# Fitting a minibinder to Replication factor A protein 3

A binder at this site must cover oily side chains while accommodating the charges around them. The target, Replication factor A protein 3 from Pucciniomycotina, offers a helix and an adjoining loop where leucines, isoleucine and phenylalanine sit among aspartates and basic residues. Burying nonpolar surface is generally favorable, but burying a charge without a partner is costly.

The structures here are computed, and every effect on binding comes from calculation rather than experiment.

Target sequence: MERPTPRVNSARLQDHIGKTVRLIGKVISLEGESALLETSDSGQVTVKLSRTSNFADVYVEVIGRVSEDLSITELASINMGDKIDMDLVEKTVELTHRHPDIFPSSE

Starting binder, 85 residues: MSEKLKKIIRRGVQILIRFQSINNDEEVQKEARALLEQLEKVTETKNEKDFKKFVKKFGKFVKKFAKLKDASKPPASSYTKLLAQ

Predicted structure:
Amino acid sequence: MERPTPRVNSARLQDHIGKTVRLIGKVISLEGESALLETSDSGQVTVKLSRTSNFADVYVEVIGRVSEDLSITELASINMGDKIDMDLVEKTVELTHRHPDIFPSSE
Amino acid sequence: MSEKLKKIIRRGVQILIRFQSINNDEEVQKEARALLEQLEKVTETKNEKDFKKFVKKFGKFVKKFAKLKDASKPPASSYTKLLAQ
């Protein structure tokens, strides 16, 4: 894997409009072609699901493009099981943004 | 900090996050929190002593992660492919 896609929480979405991001969330609802996720900073984000989407677990990781309405259009996703320590996720997200020399913020 | 060292730290973040998808084990969660603490320290101080401690904890974590992966069969999914296998 080359340079990692930046990890974000809901508070950082507006700084990444038009960019591809990586976000872990808890699936709150799954309706039609969209899902609502609760983020590591206790926000909510709408994910526009791809045709090949397979949201099956309580927690998912989404790689996708941030729209101006702060929704994410799914490019890829990973089922993450039913036990994620979201406090650890939040601390990790914020760590990566504090150290841009180690974690480049964009691809 | 060298680009090689930065790559190791980035892989540490990926493994730290991904282990939770197969982790129901309190021992592995304890090691994950310890790894995060060392990751925070090495990214802040960037010295050789803290880097050596990070590499040691990372090695222990990967070994435990591999053990849990062998003993636990996750549903068919793409996450193992994303762990750079």
């Amino acid at each position: 894997m080359e340079r990692p896609t930046p990890r974000v929480n809901s508070a950082r979405l507006q700084d990444h409009i038009g960019k591809t991001v990586r976000l872990i969330g808890k699936v709150i609802s799954l309706e039609g072609e969209s899902a609502l996720l609760e983020t590591s900073d206790s926000g909510q984000v709408t994910v526009k699901l791809s045709r090949t989407s397979n949201f099956a677990d309580v927690y998912v990781e989404v790689i996708g493009r941030v729209s101006e309405d702060l929704s994410i259009t799914e490019l890829a996703s990973i089922n993450m099981g039913d036990k994620i320590d979201m406090d650890l996720v939040e601390k990790t997200v914020e760590l990566t943004h504090r150290h841009p020399d180690i974690f480049p913020s964009s691809e | 900090m060298s680009e090689k060292l930065k790559k190791i730290i980035r892989r540490g973040v990926q493994i730290l996050i991904r282990f939770q998808s197969i982790n129901n084990d309190e021992e592995v969660q304890k090691e994950a929190r310890a790894l995060l603490e060392q990751l925070e320290k090495v990214t802040e101080t960037k010295n050789e002593k803290d880097f050596k401690k990070f590499v040691k904890k990372f090695g222990k974590f990967v070994k435990k992660f591999a053990k849990l992966k062998d003993a636990s069969k996750p549903p068919a999914s793409s996450y193992t492919k994303l762990l750079a296998q």

The binder meets the site mainly through its first two helices. Each round makes two changes to the best design so far and is compared with that design.

## Round 1

It would seem that leucine in place of Ile9 and lysine in place of Gln29 leave predicted affinity much higher. Both are carried forward.

In the binder's first helix, Ile9 rests against the target's Ile102 and Phe103, while leucine keeps only Ile102. Lys29, in the second helix, grazes the target's Asp85. Nearby, the binder's Val13 and Thr43 gain contact with the target helix. Better seating or charge attraction may contribute, but neither change is tested alone.

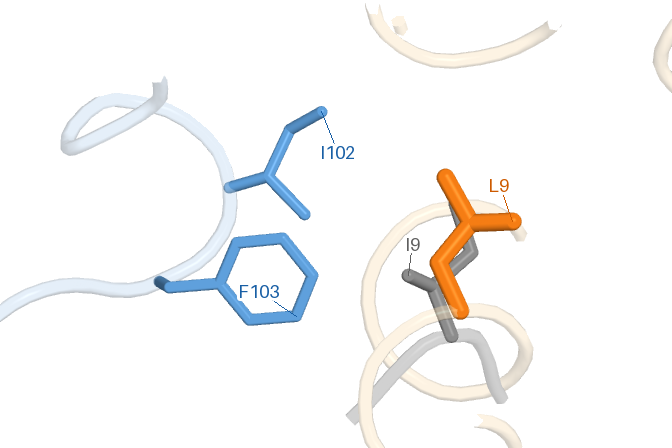
Leucine in place of Ile9 near the target's Ile102 and Phe103, with the old side chain gray, the new one orange and target residues blue. These views use one predicted model apiece and draw its polar contacts as dashes; the text counts only contacts that most of the models share.

## Round 2

Swapped into the best design so far, alanine in place of Phe19 and phenylalanine in place of Leu83 hardly alter predicted binding. Neither is kept.

The binder's Phe19 only brushes the target's Leu88, and alanine gives that up. Position 83, in the fifth helix, makes no lasting contact with either side chain. The binder settles somewhat differently, bringing its Leu16 against the target's Leu88, which may compensate.

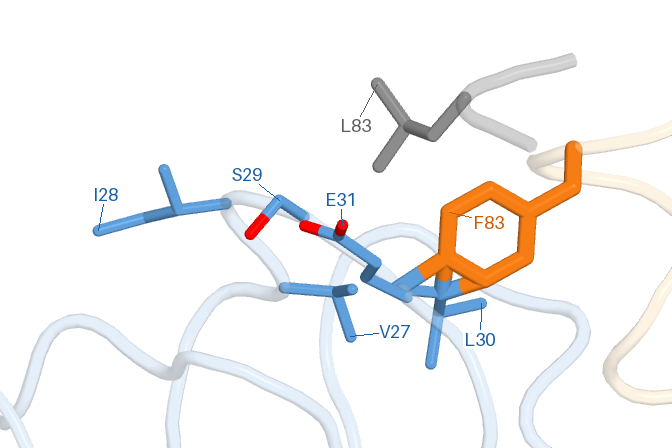
Phenylalanine in place of Leu83, shown with the target's Val27 through Glu31.

## Round 3

With glutamate in place of Lys6 and alanine in place of Thr80, the binder is predicted to bind much less strongly. Both are dropped.

The binder's Lys6 hydrogen-bonds to the backbone of the target's Asp101 and lies against Ile102. Glutamate retains only the Ile102 contact and puts a negative charge near the aspartate, a plausible cause of the loss. Neither threonine nor alanine at binder position 80 engages the target in this comparison.

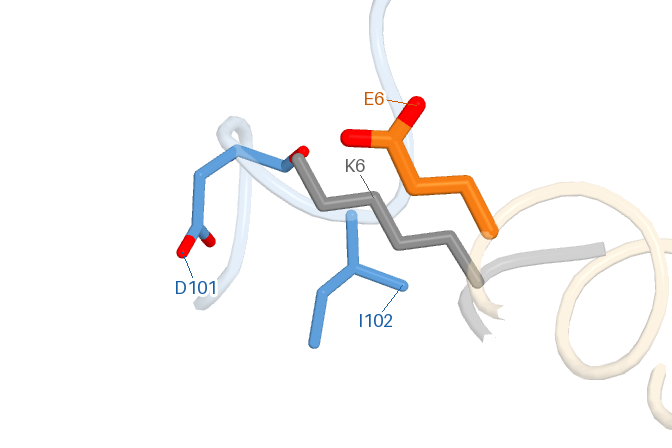
Glutamate in place of Lys6, with the target's Asp101 and Ile102.

## Round 4

Phenylalanine in place of Asn23 and tyrosine in place of Leu39 appear to leave modelled affinity far lower. The pair is discarded.

Binder position 23, in a loop, stays clear of the target. Tyr39 keeps leucine's contact with the target's Leu95 and adds Phe103, yet the binder's Val13, Ile17 and Thr43 each lose a contact with the target helix. The larger ring may wedge the surfaces apart, so a new contact need not mean a better fit.

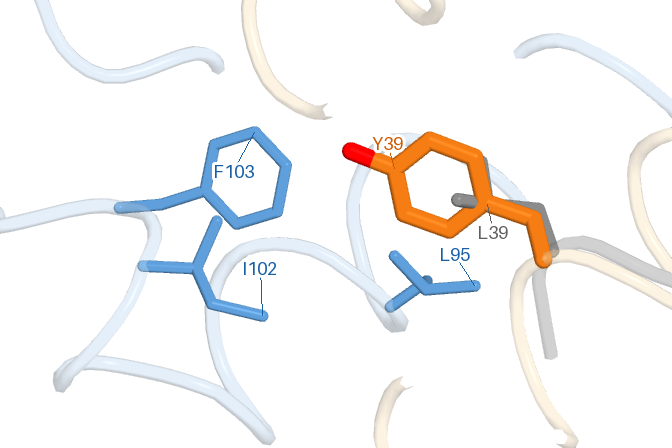
Tyrosine in place of Leu39, with the target's Leu95, Ile102 and Phe103.

## Round 5

Introducing lysine in place of Ser21 and alanine in place of Thr43 boosts predicted binding. Both join the best design so far.

The binder's Lys21 preserves serine's contact with the target's Met80 and reaches the backbone of Asn79 with a hydrogen bond. Ala43 gives up threonine's hydrogen bond to the target's His99 and its contacts with Leu95 and Ile102, though it still touches His99. Meanwhile the binder's Leu36 gains the target's Thr92 and Leu95, and its Leu39 gains Phe103. The smaller residue may let the second helix settle closer, although the lysine could equally explain the gain.

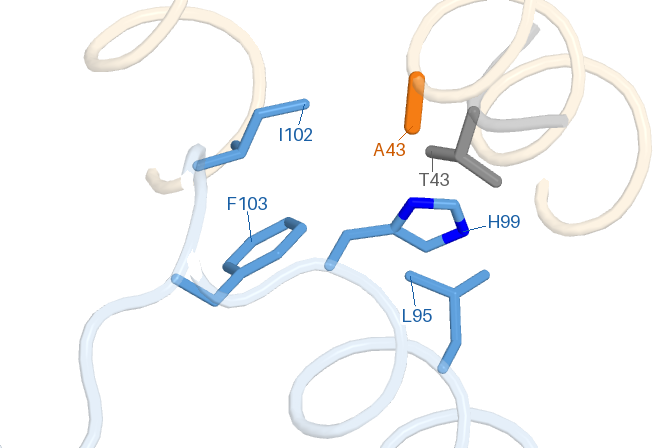
Alanine in place of Thr43, with the target's Leu95, His99, Ile102 and Phe103.

## Round 6

Given glutamate in place of Lys6 and alanine in place of Glu40, the binder is expected to bind less strongly. Neither is retained.

Glu6 again loses the hydrogen bond to the target's Asp101. The binder's Glu40 has by now formed a salt bridge with the target's Arg98 and a hydrogen bond with His99. Alanine can make neither and touches only Leu95. Both changes remove polar links, so either could be responsible.

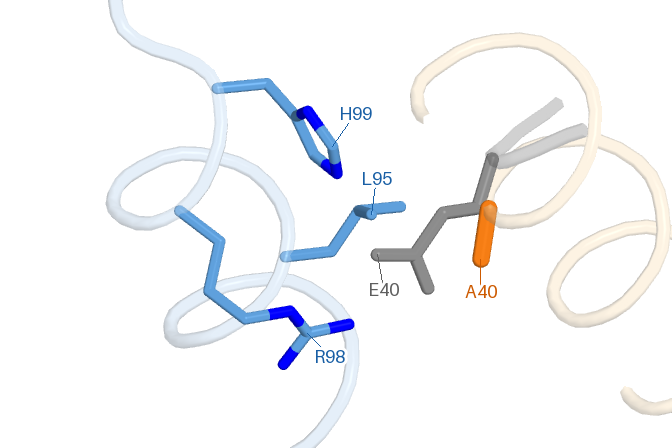
Alanine in place of Glu40, with the target's Leu95, Arg98 and His99.

## Round 7

It would seem that tyrosine in place of Ala43 and asparagine in place of Glu44 lower computed affinity sharply. Both are set aside.

Tyr43 spreads across the target's Leu95, His99, Ile102 and Phe103, but the binder's Leu36 loses the target's Thr92 and its Leu39 loses Leu95. Binder position 44 only skims the target's His99 before and after. Bulk at 43 probably disturbs the seating of the second helix.

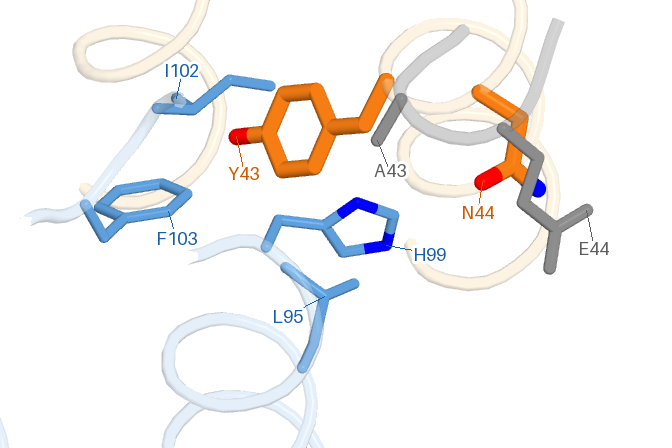
Tyrosine in place of Ala43 and asparagine in place of Glu44, with the target's Leu95, His99, Ile102 and Phe103.

## Round 8

Swapped into the best design so far, proline in place of Lys29 and methionine in place of Glu40 impair predicted binding. Neither is adopted.

Met40 lies along the target's Leu88, Lys91 and Leu95, abandoning glutamate's links to Arg98 and His99. Proline, which tends to disrupt helices, removes lysine's light contact with the target's Asp85, and the binder's Arg33 loses its salt bridge to that aspartate. The added nonpolar contact apparently does not repay these losses.

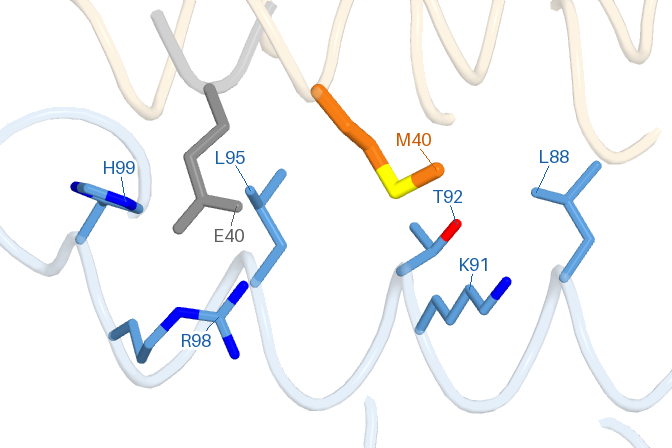
Methionine in place of Glu40, with the target's Leu88, Lys91, Thr92, Leu95, Arg98 and His99.

## Round 9

With isoleucine in place of Lys6 and methionine in place of Arg33, the binder should bind about as strongly, according to the prediction. The best design so far stands.

Ile6 keeps the target's Ile102 but loses Asp101. Met33 trades arginine's salt bridges with the target's Asp85 and Asp87 for contact with Leu88 and Lys91. Unless the effects cancel, these polar links are replaceable, which suggests that glutamate's trouble at position 6 involves its charge more than the missing hydrogen bond.

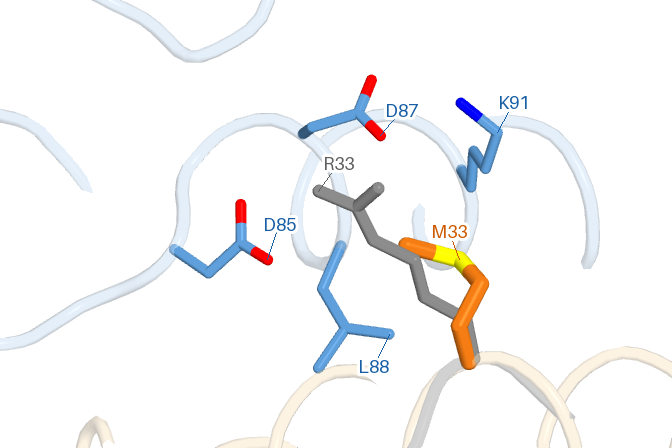
Methionine in place of Arg33, with the target's Asp85, Asp87, Leu88 and Lys91.

## Round 10

Methionine in place of Tyr79 and arginine in place of Thr80 seem to leave predicted affinity where it was. They are not carried forward.

In the current model, the binder's Tyr79 and Thr80 reach a separate target patch, hydrogen-bonding to the backbones of Val27 and Phe55 respectively. Both replacements lose contact altogether. The fifth helix's hold on this patch therefore looks incidental.

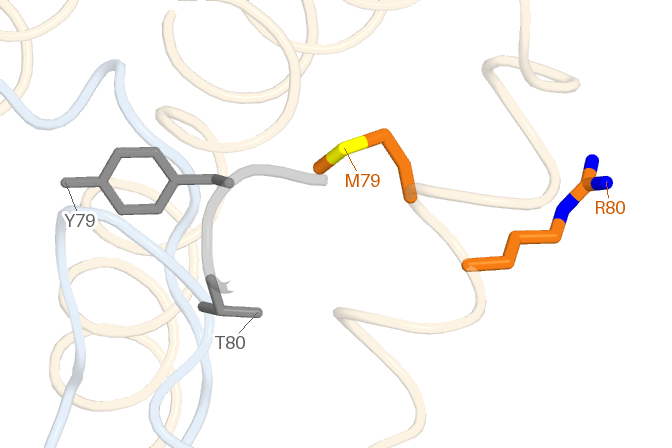
Methionine in place of Tyr79 and arginine in place of Thr80, with the old binder laid onto the new pose and no target residue near enough to draw.

## Round 11

Putting histidine in place of Arg33 and alanine in place of Leu83 strengthens modelled binding. Both are kept.

The binder's His33 replaces arginine's salt bridges with hydrogen bonds to the target's Asp85 and Lys91, while nestling against Asp87, Leu88 and Lys91. Histidine can both donate and accept hydrogen bonds, which suits such mixed charges. Ala83 loses leucine's contacts with the target's Val27, Ile28 and Ser29. Histidine is the likelier source of the gain, though it is not isolated.

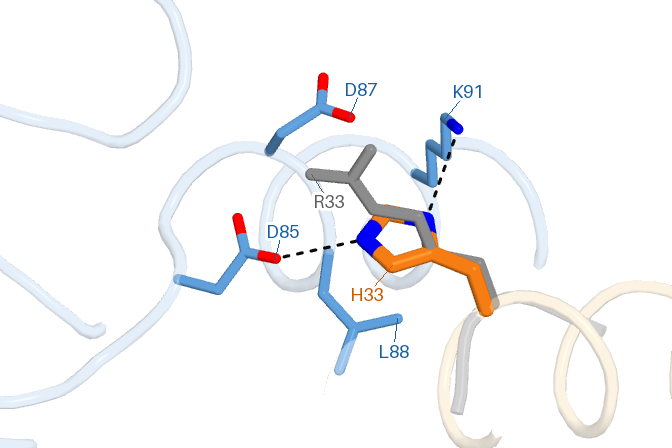
Histidine in place of Arg33, with the target's Asp85, Asp87, Leu88 and Lys91.

## Round 12

If the binder takes alanine in place of Val13 and leucine in place of Ile17, it is expected to bind roughly as strongly. The earlier residues stay.

Ala13 still reaches the target's Phe103. Leu17 retains isoleucine's contacts with the target's Arg7, Val89 and Thr92 and adds Ile24 and Leu88. This part of the first helix seems to tolerate modest reshaping that keeps it nonpolar.

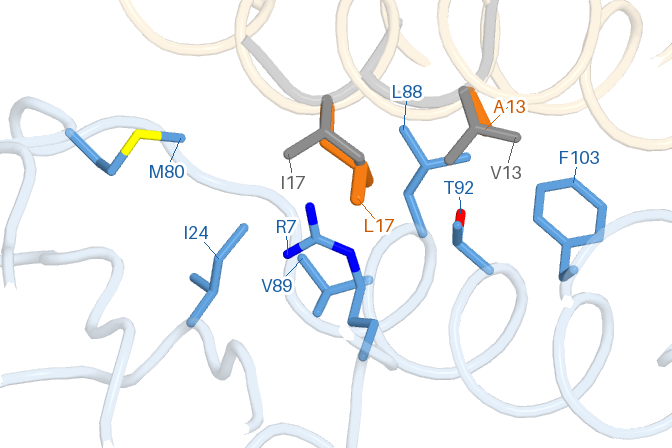
Alanine in place of Val13 and leucine in place of Ile17, with target residues including Arg7, Ile24, Val89, Thr92 and Phe103.

## Round 13

It would seem that glutamate in place of His33 and histidine in place of Ala43 leave computed affinity much lower. Both are rejected.

Glu33 loses histidine's hydrogen bonds and only grazes the target's Leu88 and Lys91, perhaps repelled by Asp85 and Asp87. His43 hydrogen-bonds to the target's His99 and Asp101, but the binder's Lys46 loses its salt bridge to Asp101. As with tyrosine, a ring at 43 adds contacts of its own while others disappear.

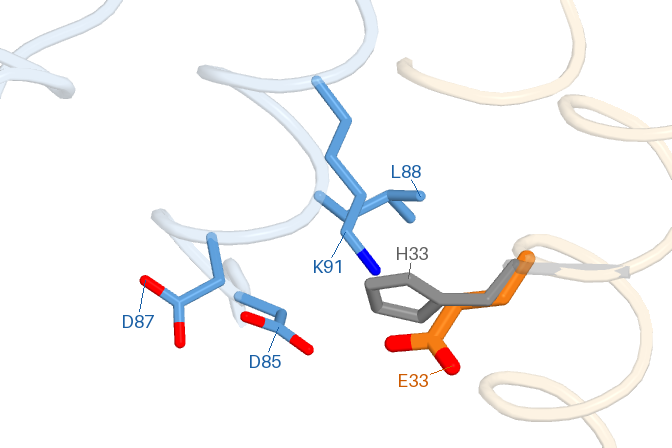
Glutamate in place of His33, with the target's Asp85, Asp87, Leu88 and Lys91.

## Round 14

Swapped into the best design so far, histidine in place of Leu16 and glutamate in place of Asn24 greatly impair predicted binding. Neither survives.

His16 meets the target's Leu88 more fully than leucine does. Glu24 exchanges a hydrogen bond to the backbone of the target's Lys83 for a salt bridge with its side chain. These contacts do not explain the loss, though placing a polar ring against leucine may be costly.

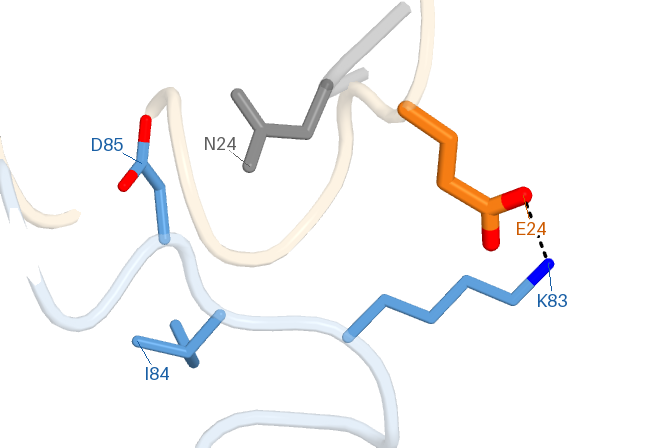
Glutamate in place of Asn24, with the target's Lys83, Ile84 and Asp85.

## Round 15

With aspartate in place of Leu9 and arginine in place of Tyr79, the binder is predicted to bind far less strongly. Both are dropped.

Binder position 79 is away from the target before and after. Asp9 touches the target's Ile102 just as leucine does, but presses a charge against an oily side chain. The cost of stripping water from that carboxylate is the likely problem.

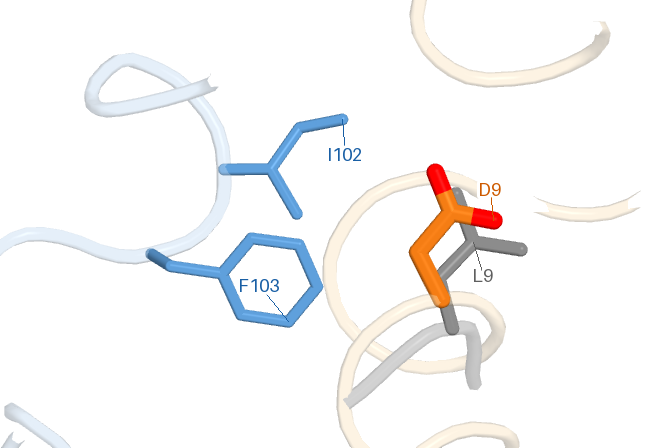
Aspartate in place of Leu9, with the target's Ile102 and Phe103.

## Round 16

Tyrosine in place of Arg18 and proline in place of Asn24 appear to leave modelled affinity essentially unchanged. Neither is taken up.

The binder's Arg18 forms a salt bridge with the target's Glu61 but sits near the like-charged Arg22. Tyrosine hydrogen-bonds to both and to Arg7. Pro24 loses the backbone bond to the target's Lys83, and the binder's Lys21 loses its bond to the target's Asn79. Gains and losses may balance.

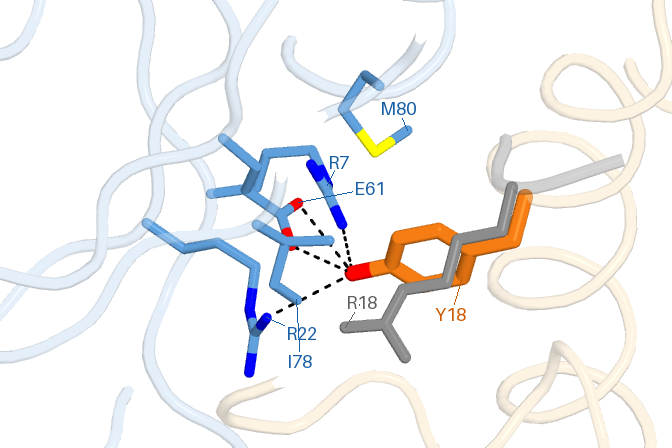
Tyrosine in place of Arg18, with the target's Arg7, Arg22, Glu61, Ile78 and Met80.

## Round 17

Introducing lysine in place of Met1 and serine in place of Ile17 weakens predicted binding. Neither is kept.

Lys1 gives up methionine's contact with the target's Ile102. Small, polar Ser17 loses the target's Val89 and only brushes Arg7, Ile24, Met80 and Thr92. Since leucine is tolerated at 17, the position probably needs nonpolar bulk, though the lysine may share the blame.

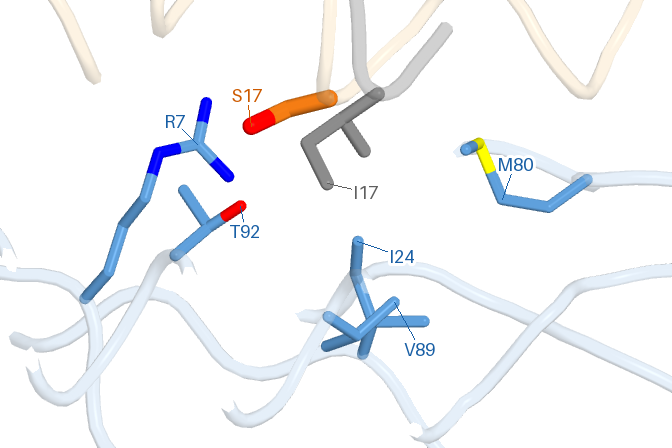
Serine in place of Ile17, with the target's Arg7, Ile24, Met80, Val89 and Thr92.

## The resulting design

The best design overall comes from round 11 and carries Leu9, Lys21, Lys29, His33, Ala43 and Ala83. It is predicted to bind much better than the starting binder, with a confidently modelled interface.

Final sequence: MSEKLKKILRRGVQILIRFQKINNDEEVKKEAHALLEQLEKVAETKNEKDFKKFVKKFGKFVKKFAKLKDASKPPASSYTKLAAQ

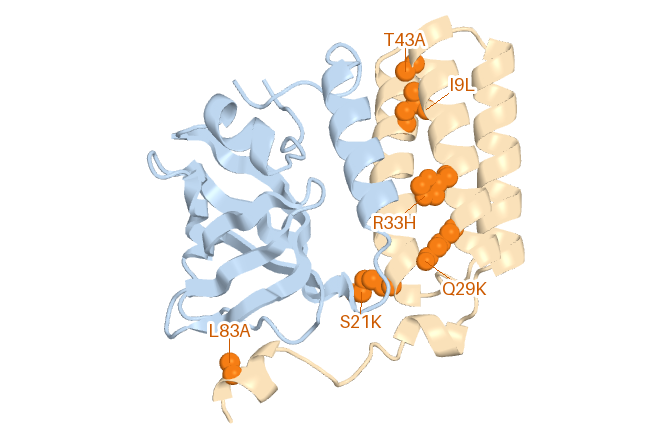
The whole final complex, with the target pale blue, the binder pale orange and side chains that differ from the start as orange spheres.

## What this target wants

The predictions favor a nonpolar core covering the target's Leu88, Val89, Thr92, Leu95, Ile102 and Phe103. The binder supplies it through Leu9, Val13, isoleucine or leucine at 17, Leu36 and Leu39, with a small alanine at 43.

Around that core, they favor matched polar partners: the binder's His33 for the target's Asp85 and Lys91, Glu40 for Arg98 and His99, and Lys21 for the Asn79 backbone. The binder's Lys6 and Lys46 meet the target's Asp101, although isoleucine appears tolerable at 6. The fifth helix seems to contribute little.

The predictions disfavor acidic residues at binder positions 6, 9 and 33, rings at 39 and 43, serine at 17, loss of Glu40, and the pairing of His16 with Glu24. Because every change comes with a partner, these preferences remain inferences, firmest where several rounds agree.